User: What surface of the target does this antibody Fv cover?

Reply: The target is a bacterial HTH domain protein, and the Fv covers one face of a helix, the neighbouring strands and both ends of the chain. Every structure and outcome here comes from computation, not measurement.

User: Here are the sequences, numbered sequentially along each chain.

Target: MNVGLNVGLNKTEKKVIEILIENPSVTSVELAEKVGVTKRTIERAFKSLQEKKMIERIGSKRDGNWIVVR

Starting Fv: VH: EVQLVQSGAEVKKPGSSVKVSCKASGYTFNTLLFSWVRQAPGQGLEWMGEIFLIIDKAYYAQKFQGRVTITADESTSTAYMELSSLRSEDTAVYYCARLVFIGDIQEKYWGQGTLVTVSS VL: NFMLTQPHSVSESPGKTVTISCTRSSGSISPHPIQWYQQRPGSAPTTVIYRGSNRASGVPDRFSGSIDSSSNSASLTISGLKTEDEADYYCQSFDGSTQSWVFGGGTKLTVL

Co-folded model of the target and the binder:
Amino acid sequence: MNVGLNVGLNKTEKKVIEILIENPSVTSVELAEKVGVTKRTIERAFKSLQEKKMIERIGSKRDGNWIVVR
Amino acid sequence: EVQLVQSGAEVKKPGSSVKVSCKASGYTFNTLLFSWVRQAPGQGLEWMGEIFLIIDKAYYAQKFQGRVTITADESTSTAYMELSSLRSEDTAVYYCARLVFIGDIQEKYWGQGTLVTVSS
Amino acid sequence: NFMLTQPHSVSESPGKTVTISCTRSSGSISPHPIQWYQQRPGSAPTTVIYRGSNRASGVPDRFSGSIDSSSNSASLTISGLKTEDEADYYCQSFDGSTQSWVFGGGTKLTVL
Repeated sequence: MNVGLNVGLNKTEKKVIEILIENPSVTSVELAEKVGVTKRTIERAFKSLQEKKMIERIGSKRDGNWIVVR
Repeated sequence: EVQLVQSGAEVKKPGSSVKVSCKASGYTFNTLLFSWVRQAPGQGLEWMGEIFLIIDKAYYAQKFQGRVTITADESTSTAYMELSSLRSEDTAVYYCARLVFIGDIQEKYWGQGTLVTVSS
Repeated sequence: NFMLTQPHSVSESPGKTVTISCTRSSGSISPHPIQWYQQRPGSAPTTVIYRGSNRASGVPDRFSGSIDSSSNSASLTISGLKTEDEADYYCQSFDGSTQSWVFGGGTKLTVL
């Protein structure tokens, strides 16, 4: 059986990934402004990406760096 | 099982370009990325760059910036690496690798390698 | 912006345990992903360990990866050494300042 990871990302999630790759210390507020969505939408995207194992938190528990899993 | 098959060996003159292909076969769901690594004779592994398919964006080692282009054609499940302005020190085996997640498990599949010889 | 230093070679007898070190020259090794690859002569590399301590599919549990923050190094440990373990081993980690991966210089493991 050939099985691959099916990573279905929506537009917001893709933009978050792209920004995190370039700036892993970006805050949720900065992301909301850059993507043009609410902070809550960014937080849902983070939760979704973390559940999909696409990002991992490093550093402090407060608003620390997120690394795109690669 | 995913297999990666690379294009055949090439002999190139200094100043020319080479484009190496890397075709994935089997089921090829959304691949996270393809990466390219080279190895000069008797030397270690050297990372050249990668392309994230989900955002269609490539990243390159600074050493190769301006000379390397990495692309992918999702319809044919093929990645490409083009290296320009070749010199003798670019003689190496060029490997592609494909990163996939199966659940929490990261799987990386490697091509067989492509020897590129640059000589005058 | 950093180098990963590995011993050039290590050797050990079948059945014994060997540890291959990978020391980061600057910045902390601890929060970054560490990968380990095996390469037999004439072959493509294969993944042994990804993200510090996770074994790749098909890799025996006698292979293990670890991080030691006090020495700023990662280690690949191979217990119950077999002659087929004779290969070159490379560590790799990510350099956020250059958005690129860095390989260690490689270690030739000889099984006597």

Is heavy Phe29→His + heavy Ile55→Val better, worse or a tie?

Reply: A predicted tie, so the start remains the baseline. Heavy Phe29 rests on target Val3 and Gly4, which histidine only grazes. At heavy 55, the shorter valine keeps target Glu18 but loses Lys14 and Ile17.

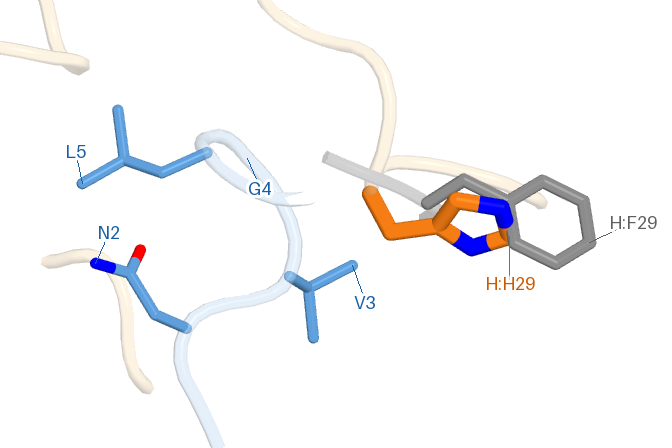
Heavy Phe29→His, with the old side chain gray, the new one orange, and target Asn2 to Leu5 blue. These views use one predicted model apiece and draw its polar contacts as dashes; only those that persist from model to model count as bonds in the text.

User: How does heavy Leu33→Tyr + heavy Ile55→Asp compare with the baseline?

Reply: Its predicted binding is far worse. Heavy Leu33 skims target Arg70 and heavy Ile55 lies against target Lys14, Ile17 and Glu18, but the variant cannot be placed reliably. Aspartate may suit that partly hydrophobic, partly acidic patch poorly, though the bulky tyrosine could also be responsible.

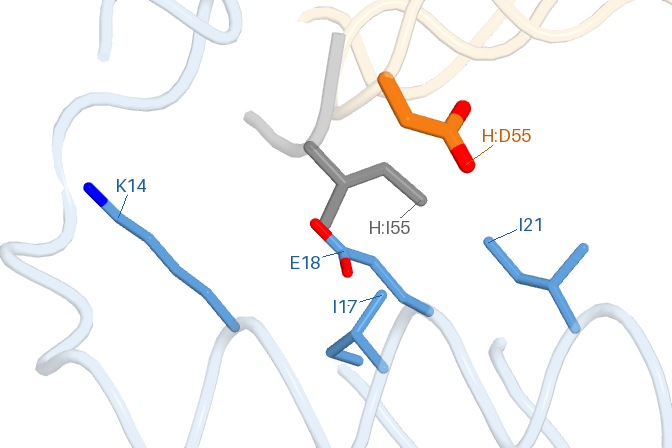
Heavy Ile55→Asp beside target Lys14, Ile17 and Glu18.

User: How does heavy Tyr59→His + light Arg51→Lys change affinity?

Reply: It probably leaves predicted affinity unchanged. Histidine keeps tyrosine's contact with target Ile21 but loses its hydrogen bond to Glu22. Lysine preserves the salt bridge to target Glu56 while giving up Val69.

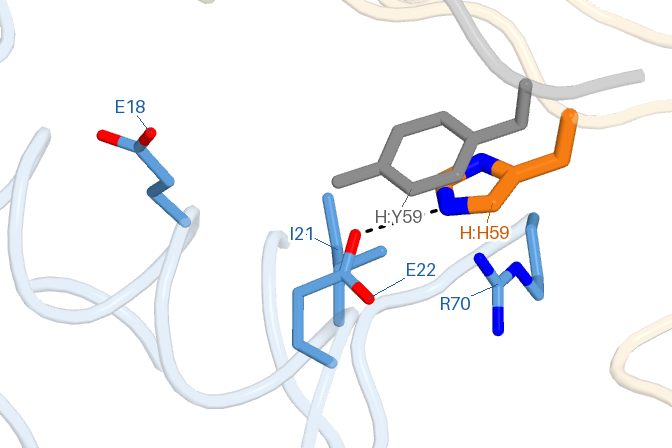
Heavy Tyr59→His near target Ile21 and Glu22.

User: Would heavy Ile54→Val + heavy Phe101→Leu hurt the grip?

Reply: No, it is predicted to improve it, and this becomes the baseline. Valine settles against target Leu9, which isoleucine only brushed, and leucine adds target Met54 to the existing Val69 contact. Smaller hydrophobic side chains may fit more snugly, but neither can be credited alone.

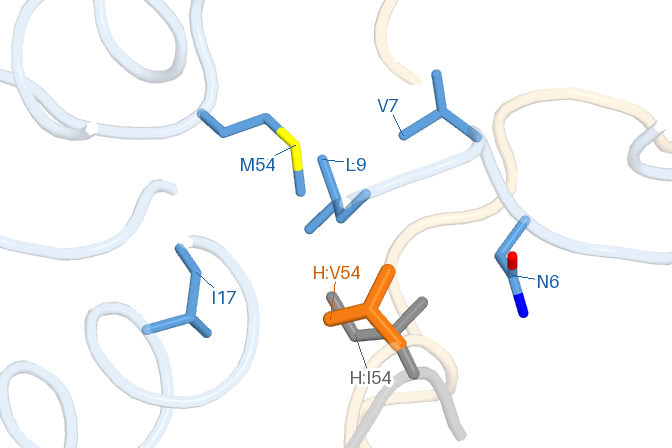
Heavy Ile54→Val near target Leu9 and Met54.

User: What would you expect from heavy Phe29→Ile + heavy Leu101→His?

Reply: Expect roughly unchanged binding. Heavy 29 loses its current contact, target Asn6. Histidine trades leucine's packing against target Met54 and Val69 for hydrogen bonds to the backbone of Lys52 and Lys53, which may compensate.

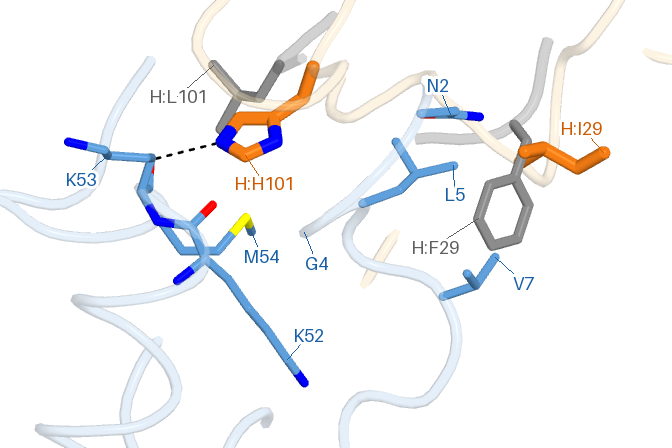
Heavy Phe29→Ile + heavy Leu101→His with target Asn2, Lys52 and Lys53.

User: How would you tag heavy Phe29→Ile alone?

Reply: As a computed tie. Isoleucine leaves target Asn6 and merely grazes Gly4, suggesting that the aromatic ring contributes little.

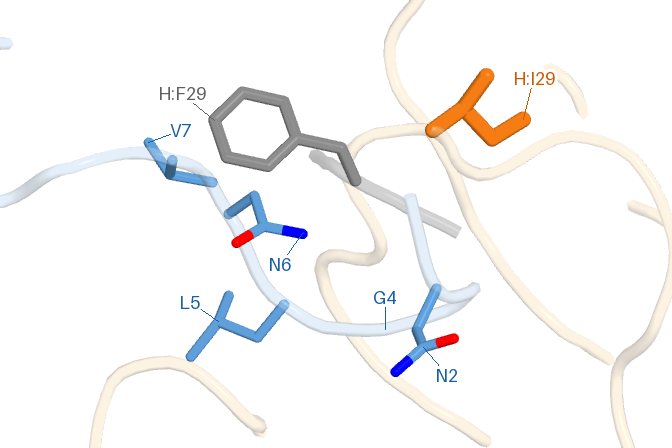
Heavy Phe29→Ile near target Gly4 and Asn6.

User: How does heavy Phe34→Asn + heavy Leu53→Ile compare?

Reply: It is predicted to bind comparably. Both original side chains lean on target Leu5 and neither replacement does, so that packing appears dispensable.

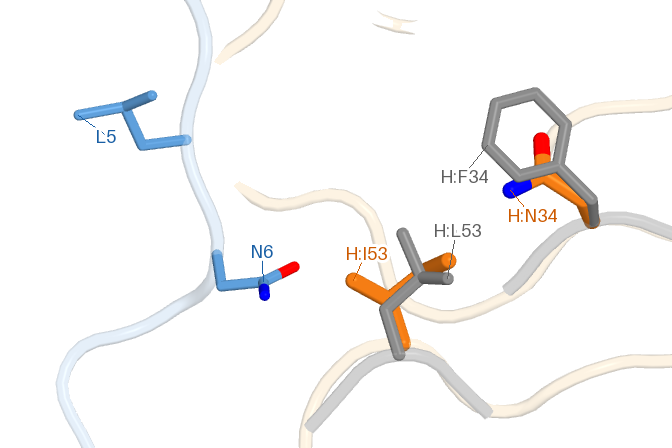
Heavy Phe34→Asn + heavy Leu53→Ile with target Leu5 and Asn6.

User: What does heavy Leu33→Pro + heavy Leu99→Phe do to affinity?

Reply: Probably little, by the predictions. Both leucines lie against target Arg70, and both nonpolar replacements keep that contact, with phenylalanine also reaching Val69.

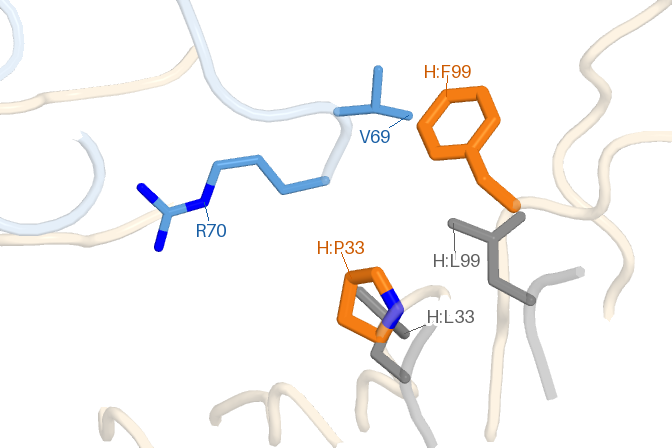
Heavy Leu33→Pro + heavy Leu99→Phe with target Val69 and Arg70.

User: Would heavy Val54→Ile + heavy Leu101→Arg hurt the grip?

Reply: Yes, it is predicted to weaken binding. Isoleucine keeps target Leu9 and adds Asn6 and Val7. Arginine keeps target Val69 and hydrogen-bonds to the Lys53 backbone, but loses Met54. Extra bulk or charge may unsettle the fit, since heavy Phe52 also leaves target Arg70.

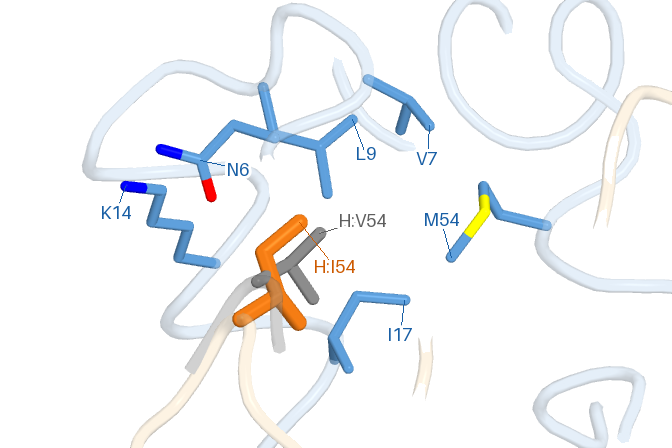
Heavy Val54→Ile near target Asn6, Val7 and Leu9.

User: What should I expect from heavy Leu32→Tyr?

Reply: Expect stronger binding, probably, making this the new baseline. Tyrosine retains leucine's packing against target Val69, extends to Met54 and hydrogen-bonds to the Val69 backbone. A ring with a polar tip seems well matched to hydrophobic side chains beside exposed backbone.

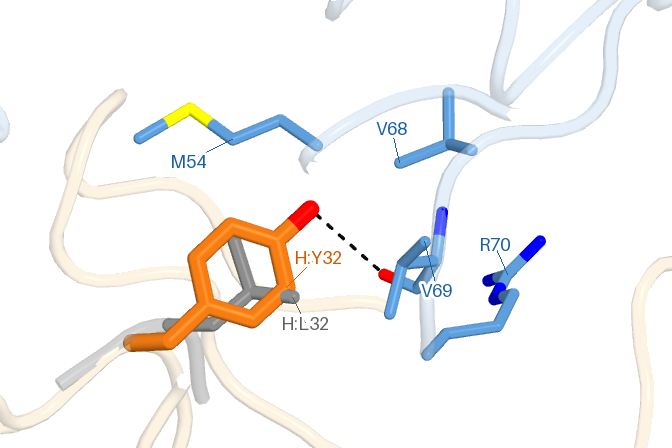
Heavy Leu32→Tyr beside target Met54 and Val69.

User: Better, worse or a tie for heavy Asn30→Ser?

Reply: A modelled tie. Asparagine touches target Gly4 and hydrogen-bonds to the Leu5 backbone, whereas serine just skims Val7. Heavy Phe29 picks up target Val3 and Gly4, perhaps offsetting the loss.

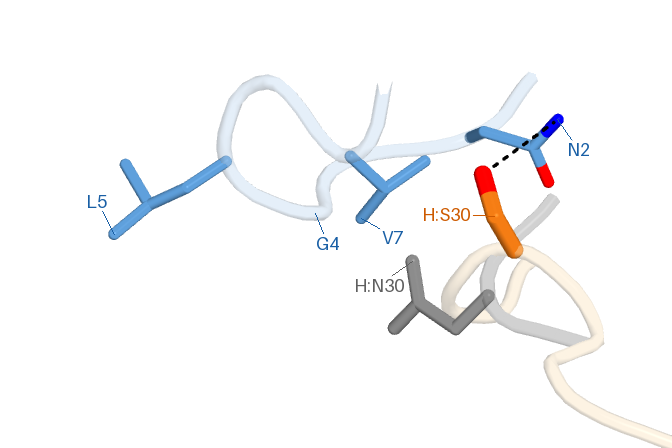
Heavy Asn30→Ser near target Gly4, Leu5 and Val7.

User: Following light Gln99→Asn + light Trp101→Ala, how does binding compare?

Reply: It is predicted to be better, and both substitutions join the baseline. Asparagine keeps the hydrogen bond to target Arg70, while alanine gives up tryptophan's packing there. Elsewhere, heavy Tyr32 gains a hydrogen bond to the target Met54 backbone, heavy Gln106 gains one to target Glu56, and light Pro33 meets target Ile67. Removing bulk may let the Fv seat better, though the two effects cannot be separated.

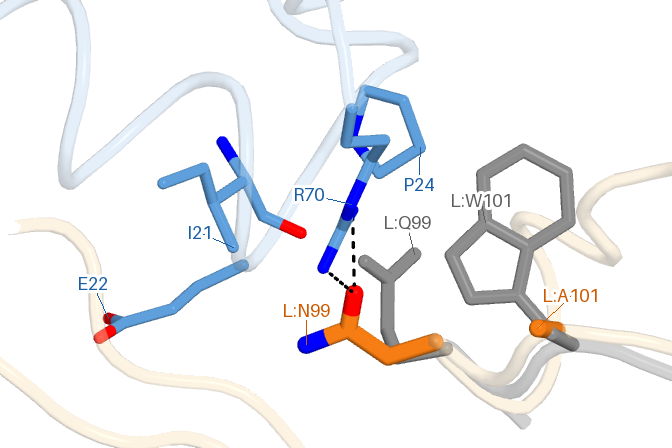
Light Gln99→Asn + light Trp101→Ala with target Ile21 and Arg70.

User: How does heavy Asp104→Ser + heavy Gln106→Lys change affinity?

Reply: Computed affinity probably stays level. Serine forfeits the salt bridge to target Lys53, while lysine turns glutamine's hydrogen bond with target Glu56 into a salt bridge, plausibly an even trade.

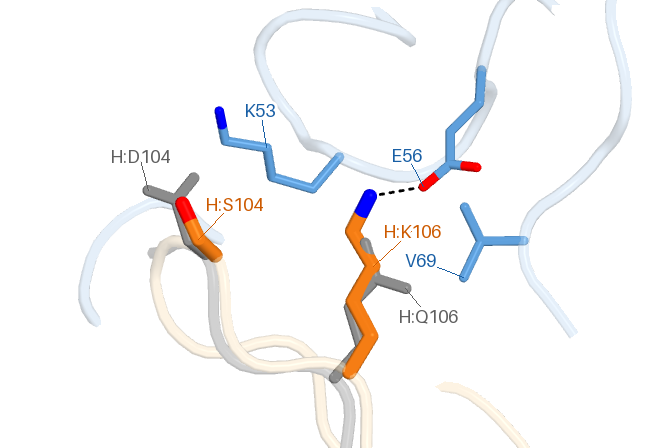
Heavy Asp104→Ser + heavy Gln106→Lys with target Lys53 and Glu56.

User: Would light His32→Leu loosen the grip?

Reply: No, predicted binding holds steady. Histidine hardly reaches target Ile58. Leucine rests against target Glu56, but light Pro31 loses its own contact with target Ile58.

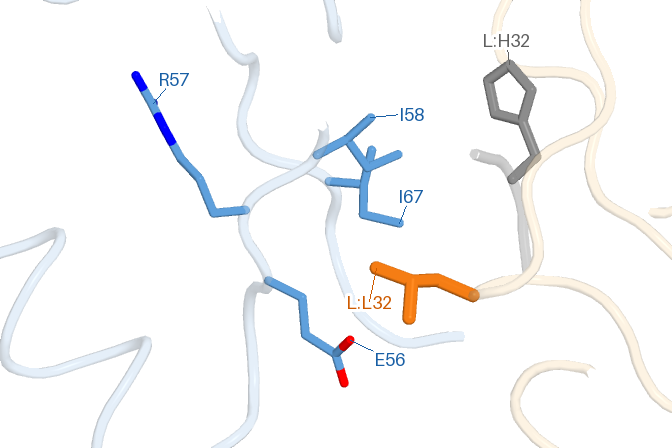
Light His32→Leu near target Glu56 and Ile58, with the old binder overlaid on the new pose.

User: What would you expect from light His32→Arg?

Reply: Expect about the same binding. A glancing contact with target Ile58 becomes an equally faint one with Ile67, so this position looks peripheral.

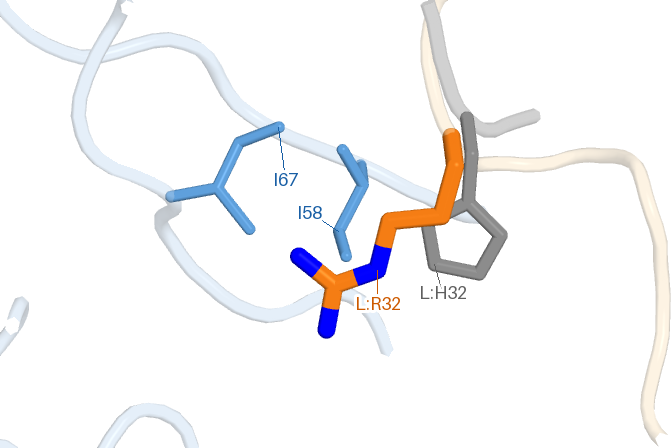
Light His32→Arg near target Ile58 and Ile67.

User: Which tag fits heavy Val54→Asn + heavy Lys108→Trp?

Reply: Worse, as predicted. Asparagine keeps target Leu9 and hydrogen-bonds to the Val7 backbone, but loses Met54. Tryptophan presses against target Arg70, which lysine only brushed. Heavy Tyr32 also loses its bond to the target Met54 backbone, so poorer contact there may be the cost, whichever substitution causes it.

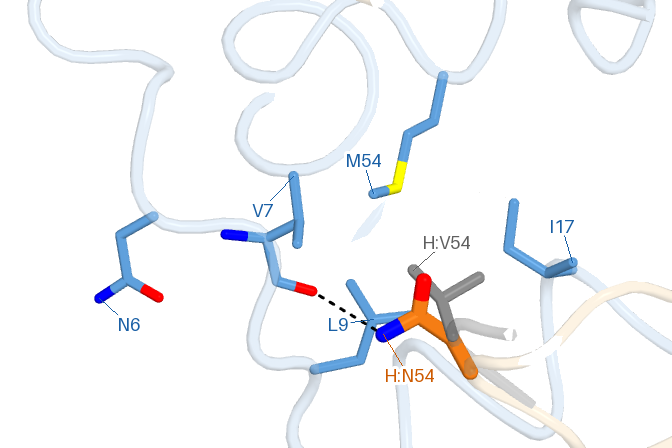
Heavy Val54→Asn near target Val7, Leu9 and Met54.

User: How does heavy Leu99→Asp compare with the baseline?

Reply: Its modelled binding is far worse. Leucine lies against target Arg70, but aspartate makes no lasting contact despite its complementary charge. Heavy Leu33 and heavy Phe52 lose that arginine too, suggesting that it needs nonpolar support here.

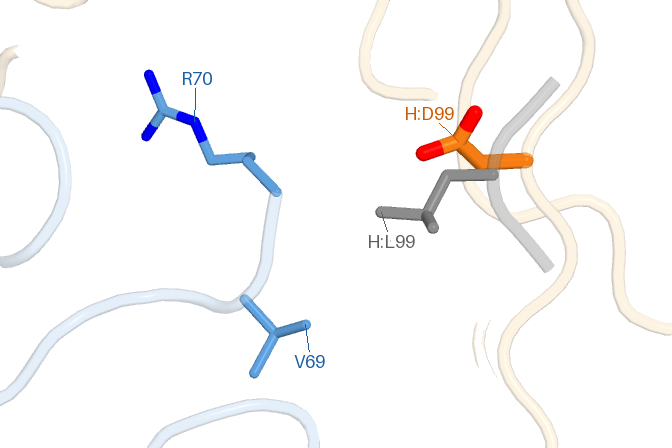
Heavy Leu99→Asp near target Val69 and Arg70.

User: Which variant ranks best overall, and what does this target want?

Reply: The best carries heavy Leu32→Tyr + heavy Ile54→Val + heavy Phe101→Leu + light Gln99→Asn + light Trp101→Ala. It is predicted to bind far better than the start, with a confidently modelled interface.

Its sequence: VH: EVQLVQSGAEVKKPGSSVKVSCKASGYTFNTYLFSWVRQAPGQGLEWMGEIFLVIDKAYYAQKFQGRVTITADESTSTAYMELSSLRSEDTAVYYCARLVLIGDIQEKYWGQGTLVTVSS VL: NFMLTQPHSVSESPGKTVTISCTRSSGSISPHPIQWYQQRPGSAPTTVIYRGSNRASGVPDRFSGSIDSSSNSASLTISGLKTEDEADYYCQSFDGSTNSAVFGGGTKLTVL

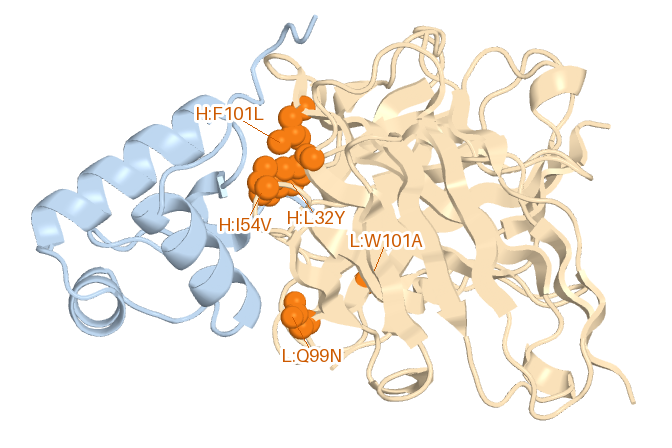
The final complex, with the target pale blue, the binder pale orange, and side chains that differ from the start as orange spheres.

The predictions favor enclosing target Arg70 with hydrophobic side chains at heavy 33, 52 and 99 and light 94, while heavy Glu50 and light Asn99 meet its polar needs. Across target Leu9, Met54 and Val69, they favor heavy Tyr32, which both packs and bonds to backbone, alongside compact heavy Val54 and Leu101. Small light Ala101 is favored when paired with light Asn99.

On the target helix, heavy Ile55 and Tyr59 supply packing, and positive heavy Lys57 pairs with target Glu18 and Glu22. Light 51 likewise offers a positive charge to target Glu56. Heavy 29 and 30 and light 32 appear tolerant.

Above all, the predictions argue against aspartate at heavy 99, and against aspartate at heavy 55 combined with tyrosine at heavy 33. They also disfavor isoleucine at heavy 54 with arginine at heavy 101, and asparagine at heavy 54 with tryptophan at heavy 108.